Side-chain replacements in a nanobody against a DUF2513 domain-containing protein

The nanobody covers a largely acidic surface of its target, a DUF2513 domain-containing protein. This surface is formed mainly by the target's N-terminal residues and a neighbouring loop, each of which leads into a helix. All structures and outcomes here are computed predictions, and real binding may differ.

Target sequence: MKRDWELIRKIMLAIEASPCDMQVSSFSIKDYDPEIVGYHIKLLSDALLVEAINSSSDETMYEYYAQDLTLAGHEFLDNIRSDTNWNKIKTLIKSKGGELTFETIKAAASYMIVKLFS

Starting nanobody sequence: EVQLVESGGGVVQPGGSLRLSCAASGFAFSSAYLYWYRQAAGIERELIASISISGSTKYVDSVKGRFTISRDNSENTMYLQMNSLRAEDTGLYYCAAYEYDEDYGHYDSYWGQGTLVTVSS

Residues are numbered sequentially along each chain, without an antibody numbering scheme. In the starting design, which serves as the first lead, CDR3 lies along target residues Lys2 to Glu6, while residues from all three CDRs and the framework meet the target between Asp31 and Ile36.

The first mutant is K58R/G105D/H106Y. Binder Lys58 in CDR2 forms a salt bridge with target Glu35. In CDR3, Gly105 shares a backbone hydrogen bond with target Trp5, and His106 rests against target Asp4 and Glu6. The mutant scores below the current lead. It has no reliable placement on the target, and the loss cannot be assigned to any one replacement.

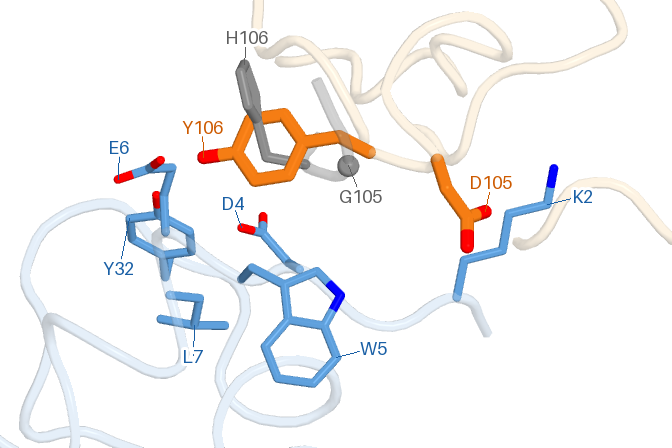
H106Y and G105D are overlaid on the lead's pose near target Lys2, Asp4, Trp5 and Glu6, with old side chains in gray, new ones in orange and target residues in blue. These views use one predicted model apiece and draw its polar contacts as dashes; only those that persist from model to model count as bonds in the text.

Y100W alters a CDR3 tyrosine that lies against target Lys2 and hydrogen bonds to the backbone of target Arg3. Predicted affinity decreases, and the binding position becomes uncertain. Tryptophan probably cannot reproduce the bond made by the tyrosine hydroxyl.

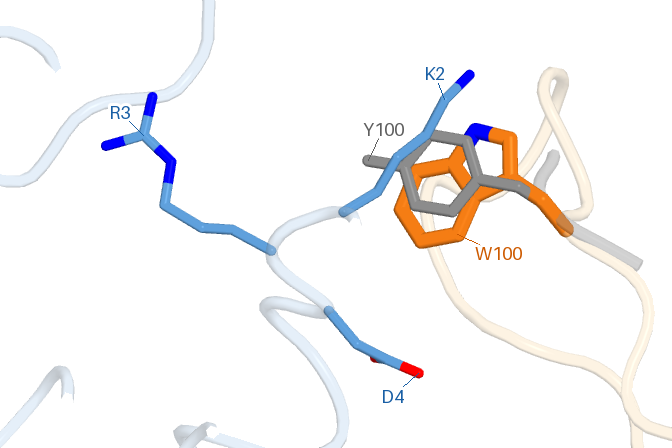
Y100W is shown with target Lys2, Arg3 and Asp4.

Y35L replaces a CDR1 tyrosine that touches target Asp33 and hydrogen bonds to it. This mutant is a poorer predicted binder, with no well-defined pose. A likely reason is that leucine offers the carboxylate no hydrogen bond donor.

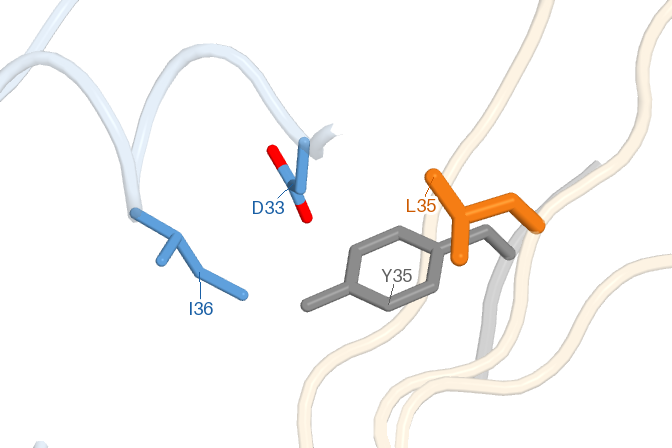
Y35L is shown beside target Asp33 and Ile36.

H106W enlarges the CDR3 ring that contacts target Asp4 and Glu6. The modelled interface deteriorates. The new contacts are uncertain, but the fused rings of tryptophan may be too bulky for this site.

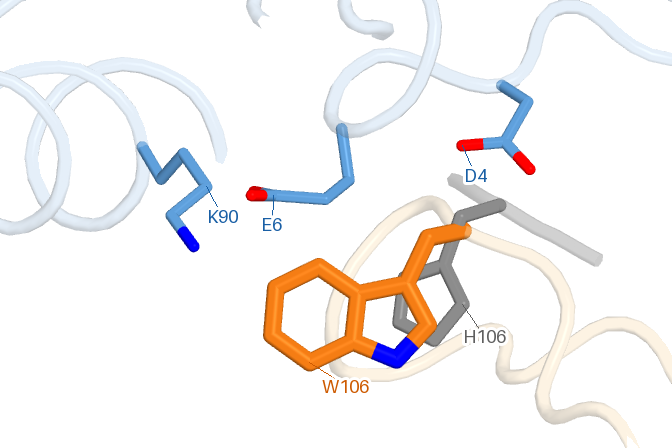
H106W appears with target Asp4, Glu6 and Lys90.

K58R/Y100W/E102D changes the lysine paired with target Glu35, the tyrosine at target Lys2 and Arg3, and a CDR3 glutamate that forms a salt bridge with target Lys2. The mutant is predicted to bind more weakly and cannot be placed with confidence. Y100W is unfavorable alone and could account for this, so the effects of the two charge-preserving replacements remain unknown.

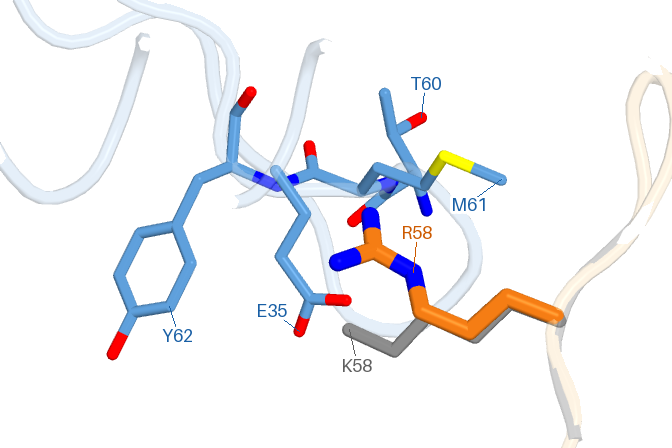
K58R is overlaid on the lead's pose near target Glu35, Thr60, Met61 and Tyr62.

E99R/Y104E/H106Y lies entirely in CDR3. Binder Glu99 has no consistent target contact, Tyr104 only grazes target Leu100, and His106 meets target Asp4 and Glu6. The mutant scores above the starting design and becomes the current lead. Glu104 forms a salt bridge with target Lys90 and Tyr106 sits against target Glu6, while Arg99 has no steady partner. In the framework, Tyr37 gains packing and a hydrogen bond to the backbone at target Asp31, and Lys64 loses its salt bridge with target Glu59. The new charge pair and ring may both help, but their contributions are not separated.

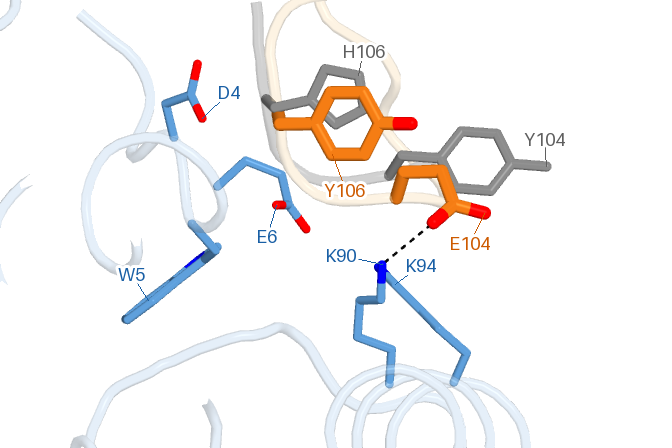
H106Y and Y104E are shown with target Asp4, Trp5, Glu6, Lys90 and Lys94.

Y35H, made on this new lead, puts a smaller ring in place of the tyrosine resting on target Asp33. Predicted affinity decreases, and no dependable pose emerges. In this background, histidine may be too short to engage the aspartate well.

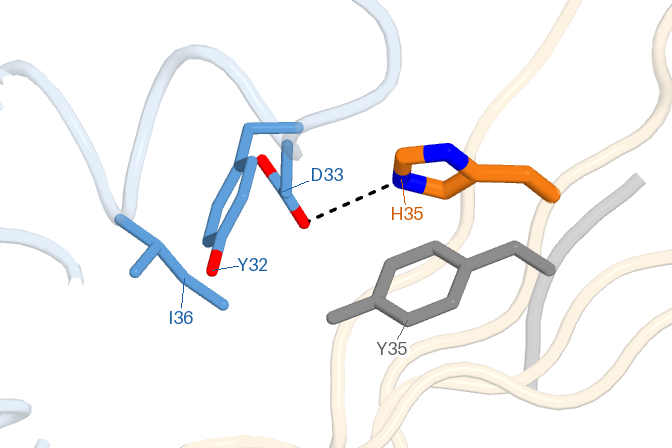
Y35H is shown near target Tyr32, Asp33 and Ile36.

G105P replaces the CDR3 glycine whose backbone hydrogen bonds to that of target Trp5. The mutant scores far below the current lead and has no settled position on the target. Proline lacks an amide hydrogen and restricts backbone angles, so it probably disrupts this pairing or the loop shape that supports it.

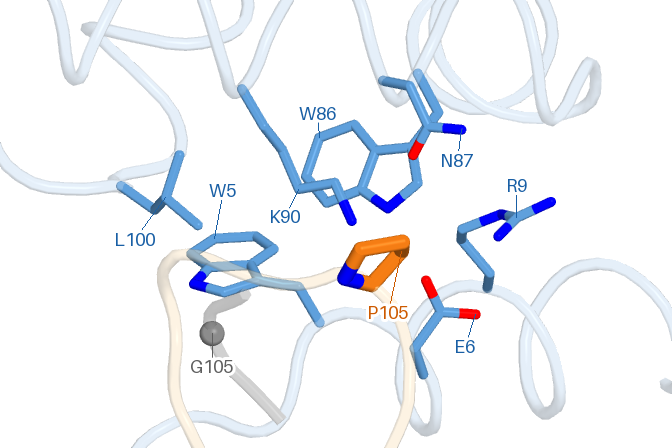
G105P is overlaid on the lead's pose among target residues including Trp5, Glu6, Trp86 and Lys90.

K58Y changes the CDR2 lysine that lies along target Glu35 and pairs with its charge. The result is a much poorer predicted binder whose contacts cannot be assigned. A rigid, neutral ring plausibly suits this acidic edge less well than a flexible, positive side chain.

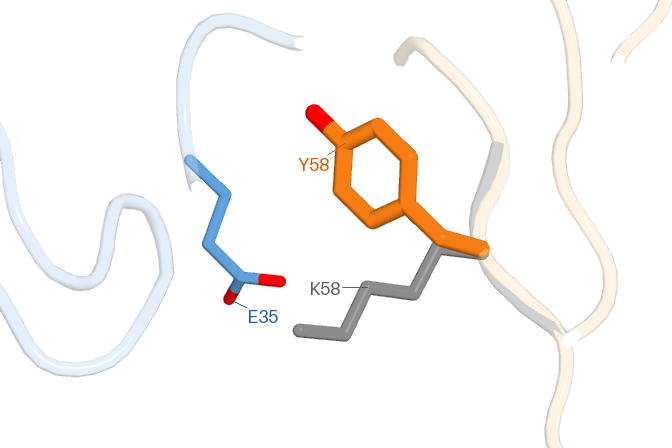
K58Y is overlaid on the lead's pose beside target Glu35.

Y106F removes only the hydroxyl from the binder ring that contacts target Glu6. Predicted affinity decreases sharply, and the pose becomes unreliable. A polar group seems to matter here, although Tyr106 shows no hydrogen bond to the target and its contacts do not explain so large a loss.

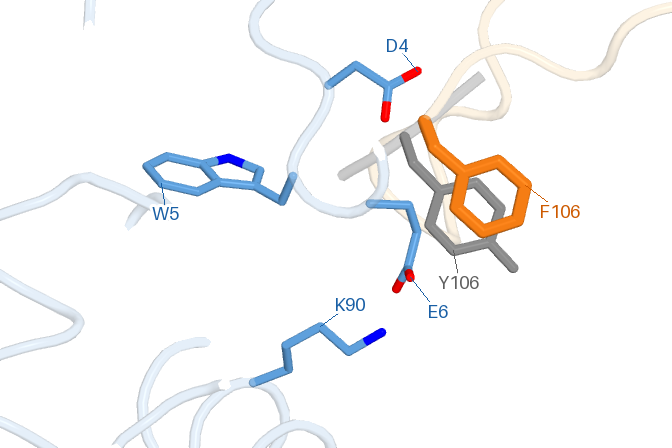
Y106F appears with target Asp4, Trp5, Glu6 and Lys90.

Y100S shortens the side chain that covers target Lys2 and bonds to the backbone of target Arg3. The mutant is predicted to bind far more weakly, with no clear placement. Serine keeps a hydroxyl but presumably lacks both the reach and the packing surface that the ring provides.

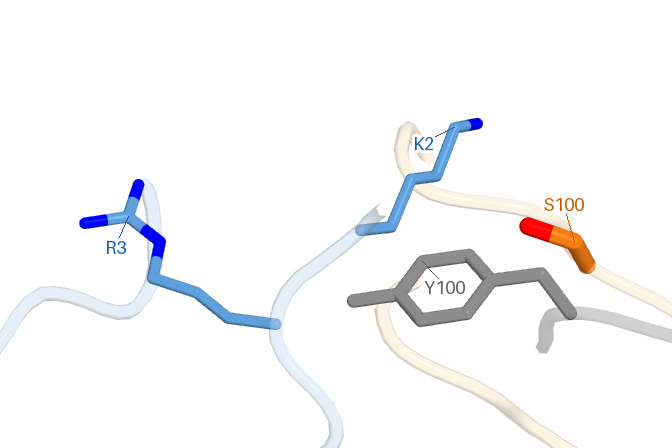
Y100S is overlaid on the lead's pose near target Lys2 and Arg3.

Y98N replaces a CDR3 tyrosine that leans on target Tyr32 and hydrogen bonds to the backbone of target Asp31. The modelled interface deteriorates severely, leaving the new contacts undefined. Asparagine is probably too short and polar to pack against the target ring.

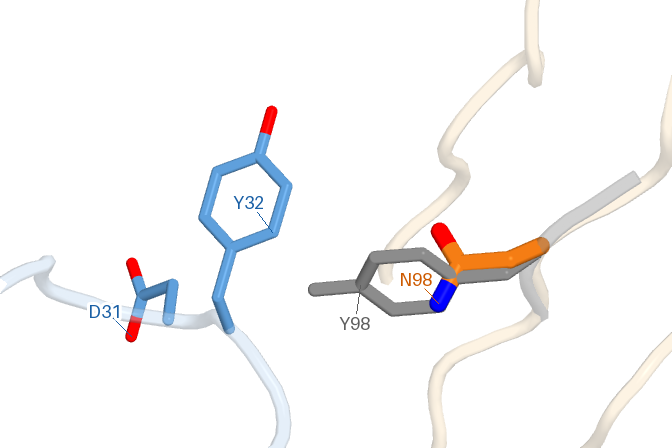
Y98N is overlaid on the lead's pose beside target Asp31 and Tyr32.

Y98M replaces the same tyrosine at target Asp31 and Tyr32. This mutant is a better predicted binder and becomes the current lead. Met98 keeps the contact with target Tyr32 without the hydrogen bond, which suggests that nonpolar packing is what this position needs. Binder Glu102 gains packing against target Lys2. Binder Leu47 and Lys58 lose packing against target Asp33 and Glu35, respectively, and the salt bridge from Glu104 to target Lys90 disappears, so that pair appears dispensable.

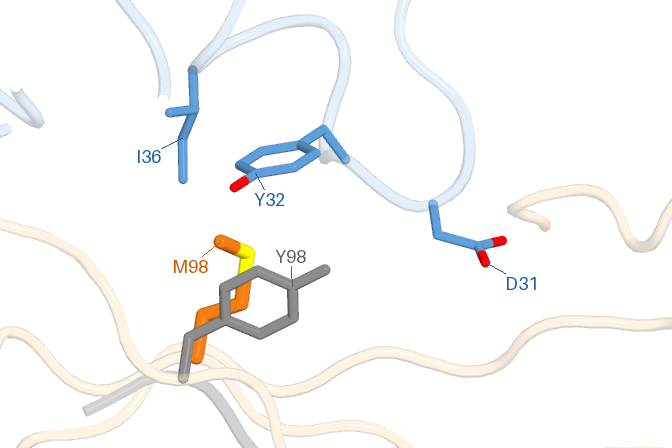
Y98M is shown with target Asp31, Tyr32 and Ile36.

Y33A truncates a CDR1 tyrosine that makes only glancing contact with target Met1. The mutant scores far below the current lead and cannot be positioned reliably. So slight a contact does not explain the result, and the ring may instead support the neighbouring binder loops.

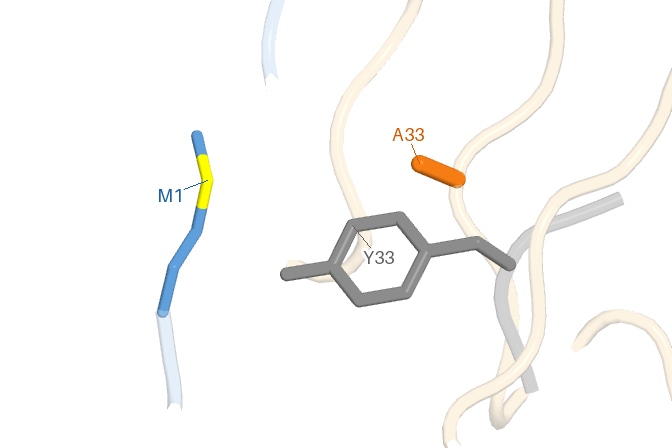
Y33A is shown near target Met1.

Y35H is now made on the lead containing Met98, in which binder Tyr35 touches and hydrogen bonds to target Asp33. Predicted affinity increases, and the replacement is carried forward. His35 keeps both interactions as the pose shifts. Binder Tyr33 comes to rest on target Asp33 and Ile36, and framework Glu44 meets target Lys30. The binder gives up the Tyr37 hydrogen bond to target Asp31, the Lys58 salt bridge to target Glu35 and the Glu102 packing against target Lys2. Only Y98M distinguishes this mutant from the earlier Y35H mutant, so the slimmer methionine may let the binder settle where histidine can reach the aspartate.

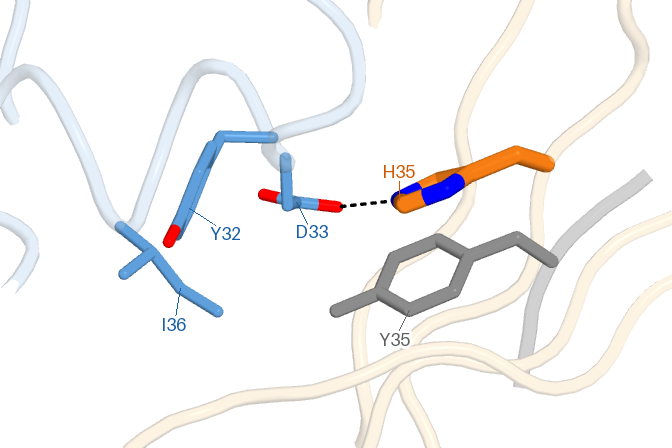
Y35H appears with target Tyr32, Asp33 and Ile36.

Y100W is made on this lead, where binder Tyr100 still contacts target Lys2 and bonds to the backbone of target Arg3. The mutant is predicted to bind much more weakly. Trp100 spreads over target Lys2, Arg3 and Asp4 but makes no hydrogen bond, and framework Glu44 and Val60 lose contact with target Lys30 and Phe27, respectively. Broader local packing apparently does not compensate for these losses.

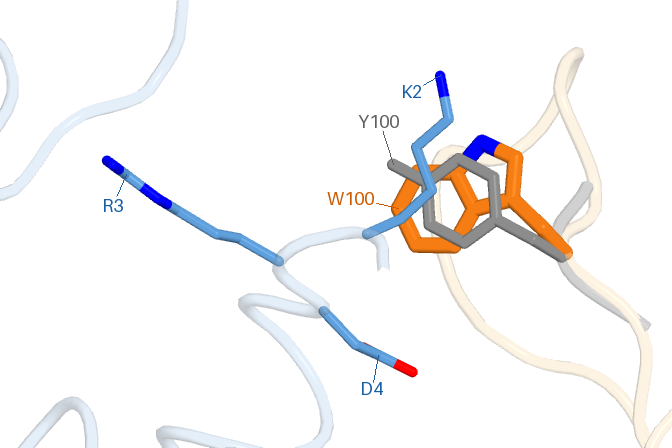
Y100W is shown against target Lys2, Arg3 and Asp4.

The best design overall is Y35H/Y98M/E99R/Y104E/H106Y. It scores far above the starting nanobody, and its interface is predicted with moderate confidence.

Final nanobody sequence: EVQLVESGGGVVQPGGSLRLSCAASGFAFSSAYLHWYRQAAGIERELIASISISGSTKYVDSVKGRFTISRDNSENTMYLQMNSLRAEDTGLYYCAAMRYDEDEGYYDSYWGQGTLVTVSS

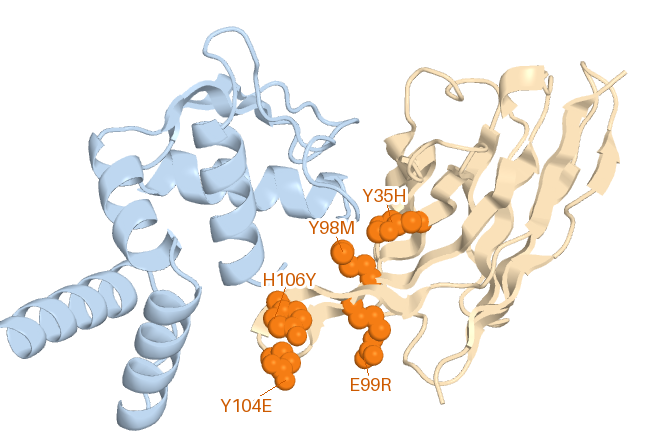
The final complex is shown with the target in pale blue, the binder in pale orange and the side chains that differ from the start as orange spheres.

Along the target's N-terminal segment, the predictions favor a CDR3 that combines tyrosine packing with hydrogen bonds to the target backbone. Binder Tyr100 and Tyr107 do this at target Lys2 to Asp4, beside the salt bridge from Glu102 to target Lys2, although Tyr107 is never varied and Glu102 never alone. Tyrosine is preferred to tryptophan or serine at binder position 100 and to phenylalanine at 106, next to target Glu6. Tryptophan at 106 and proline at 105 are also disfavored.

Around target Asp31 to Ile36, the predictions favor a flexible nonpolar side chain at binder position 98 and a hydrogen-bonding ring at 35 facing target Asp33, with histidine preferred only once Met98 is present. They also favor keeping binder Tyr33 and Lys58, the latter now lying against target Phe27, Pro34 and Glu35 and bonding to the backbone of target Met61. Framework Tyr37, Arg45 and Trp111 surround target Asp31 and are untested. The replacements to avoid on this side, as modelled, are alanine at binder position 33, leucine at 35, tyrosine at 58 and a short polar residue such as asparagine at 98.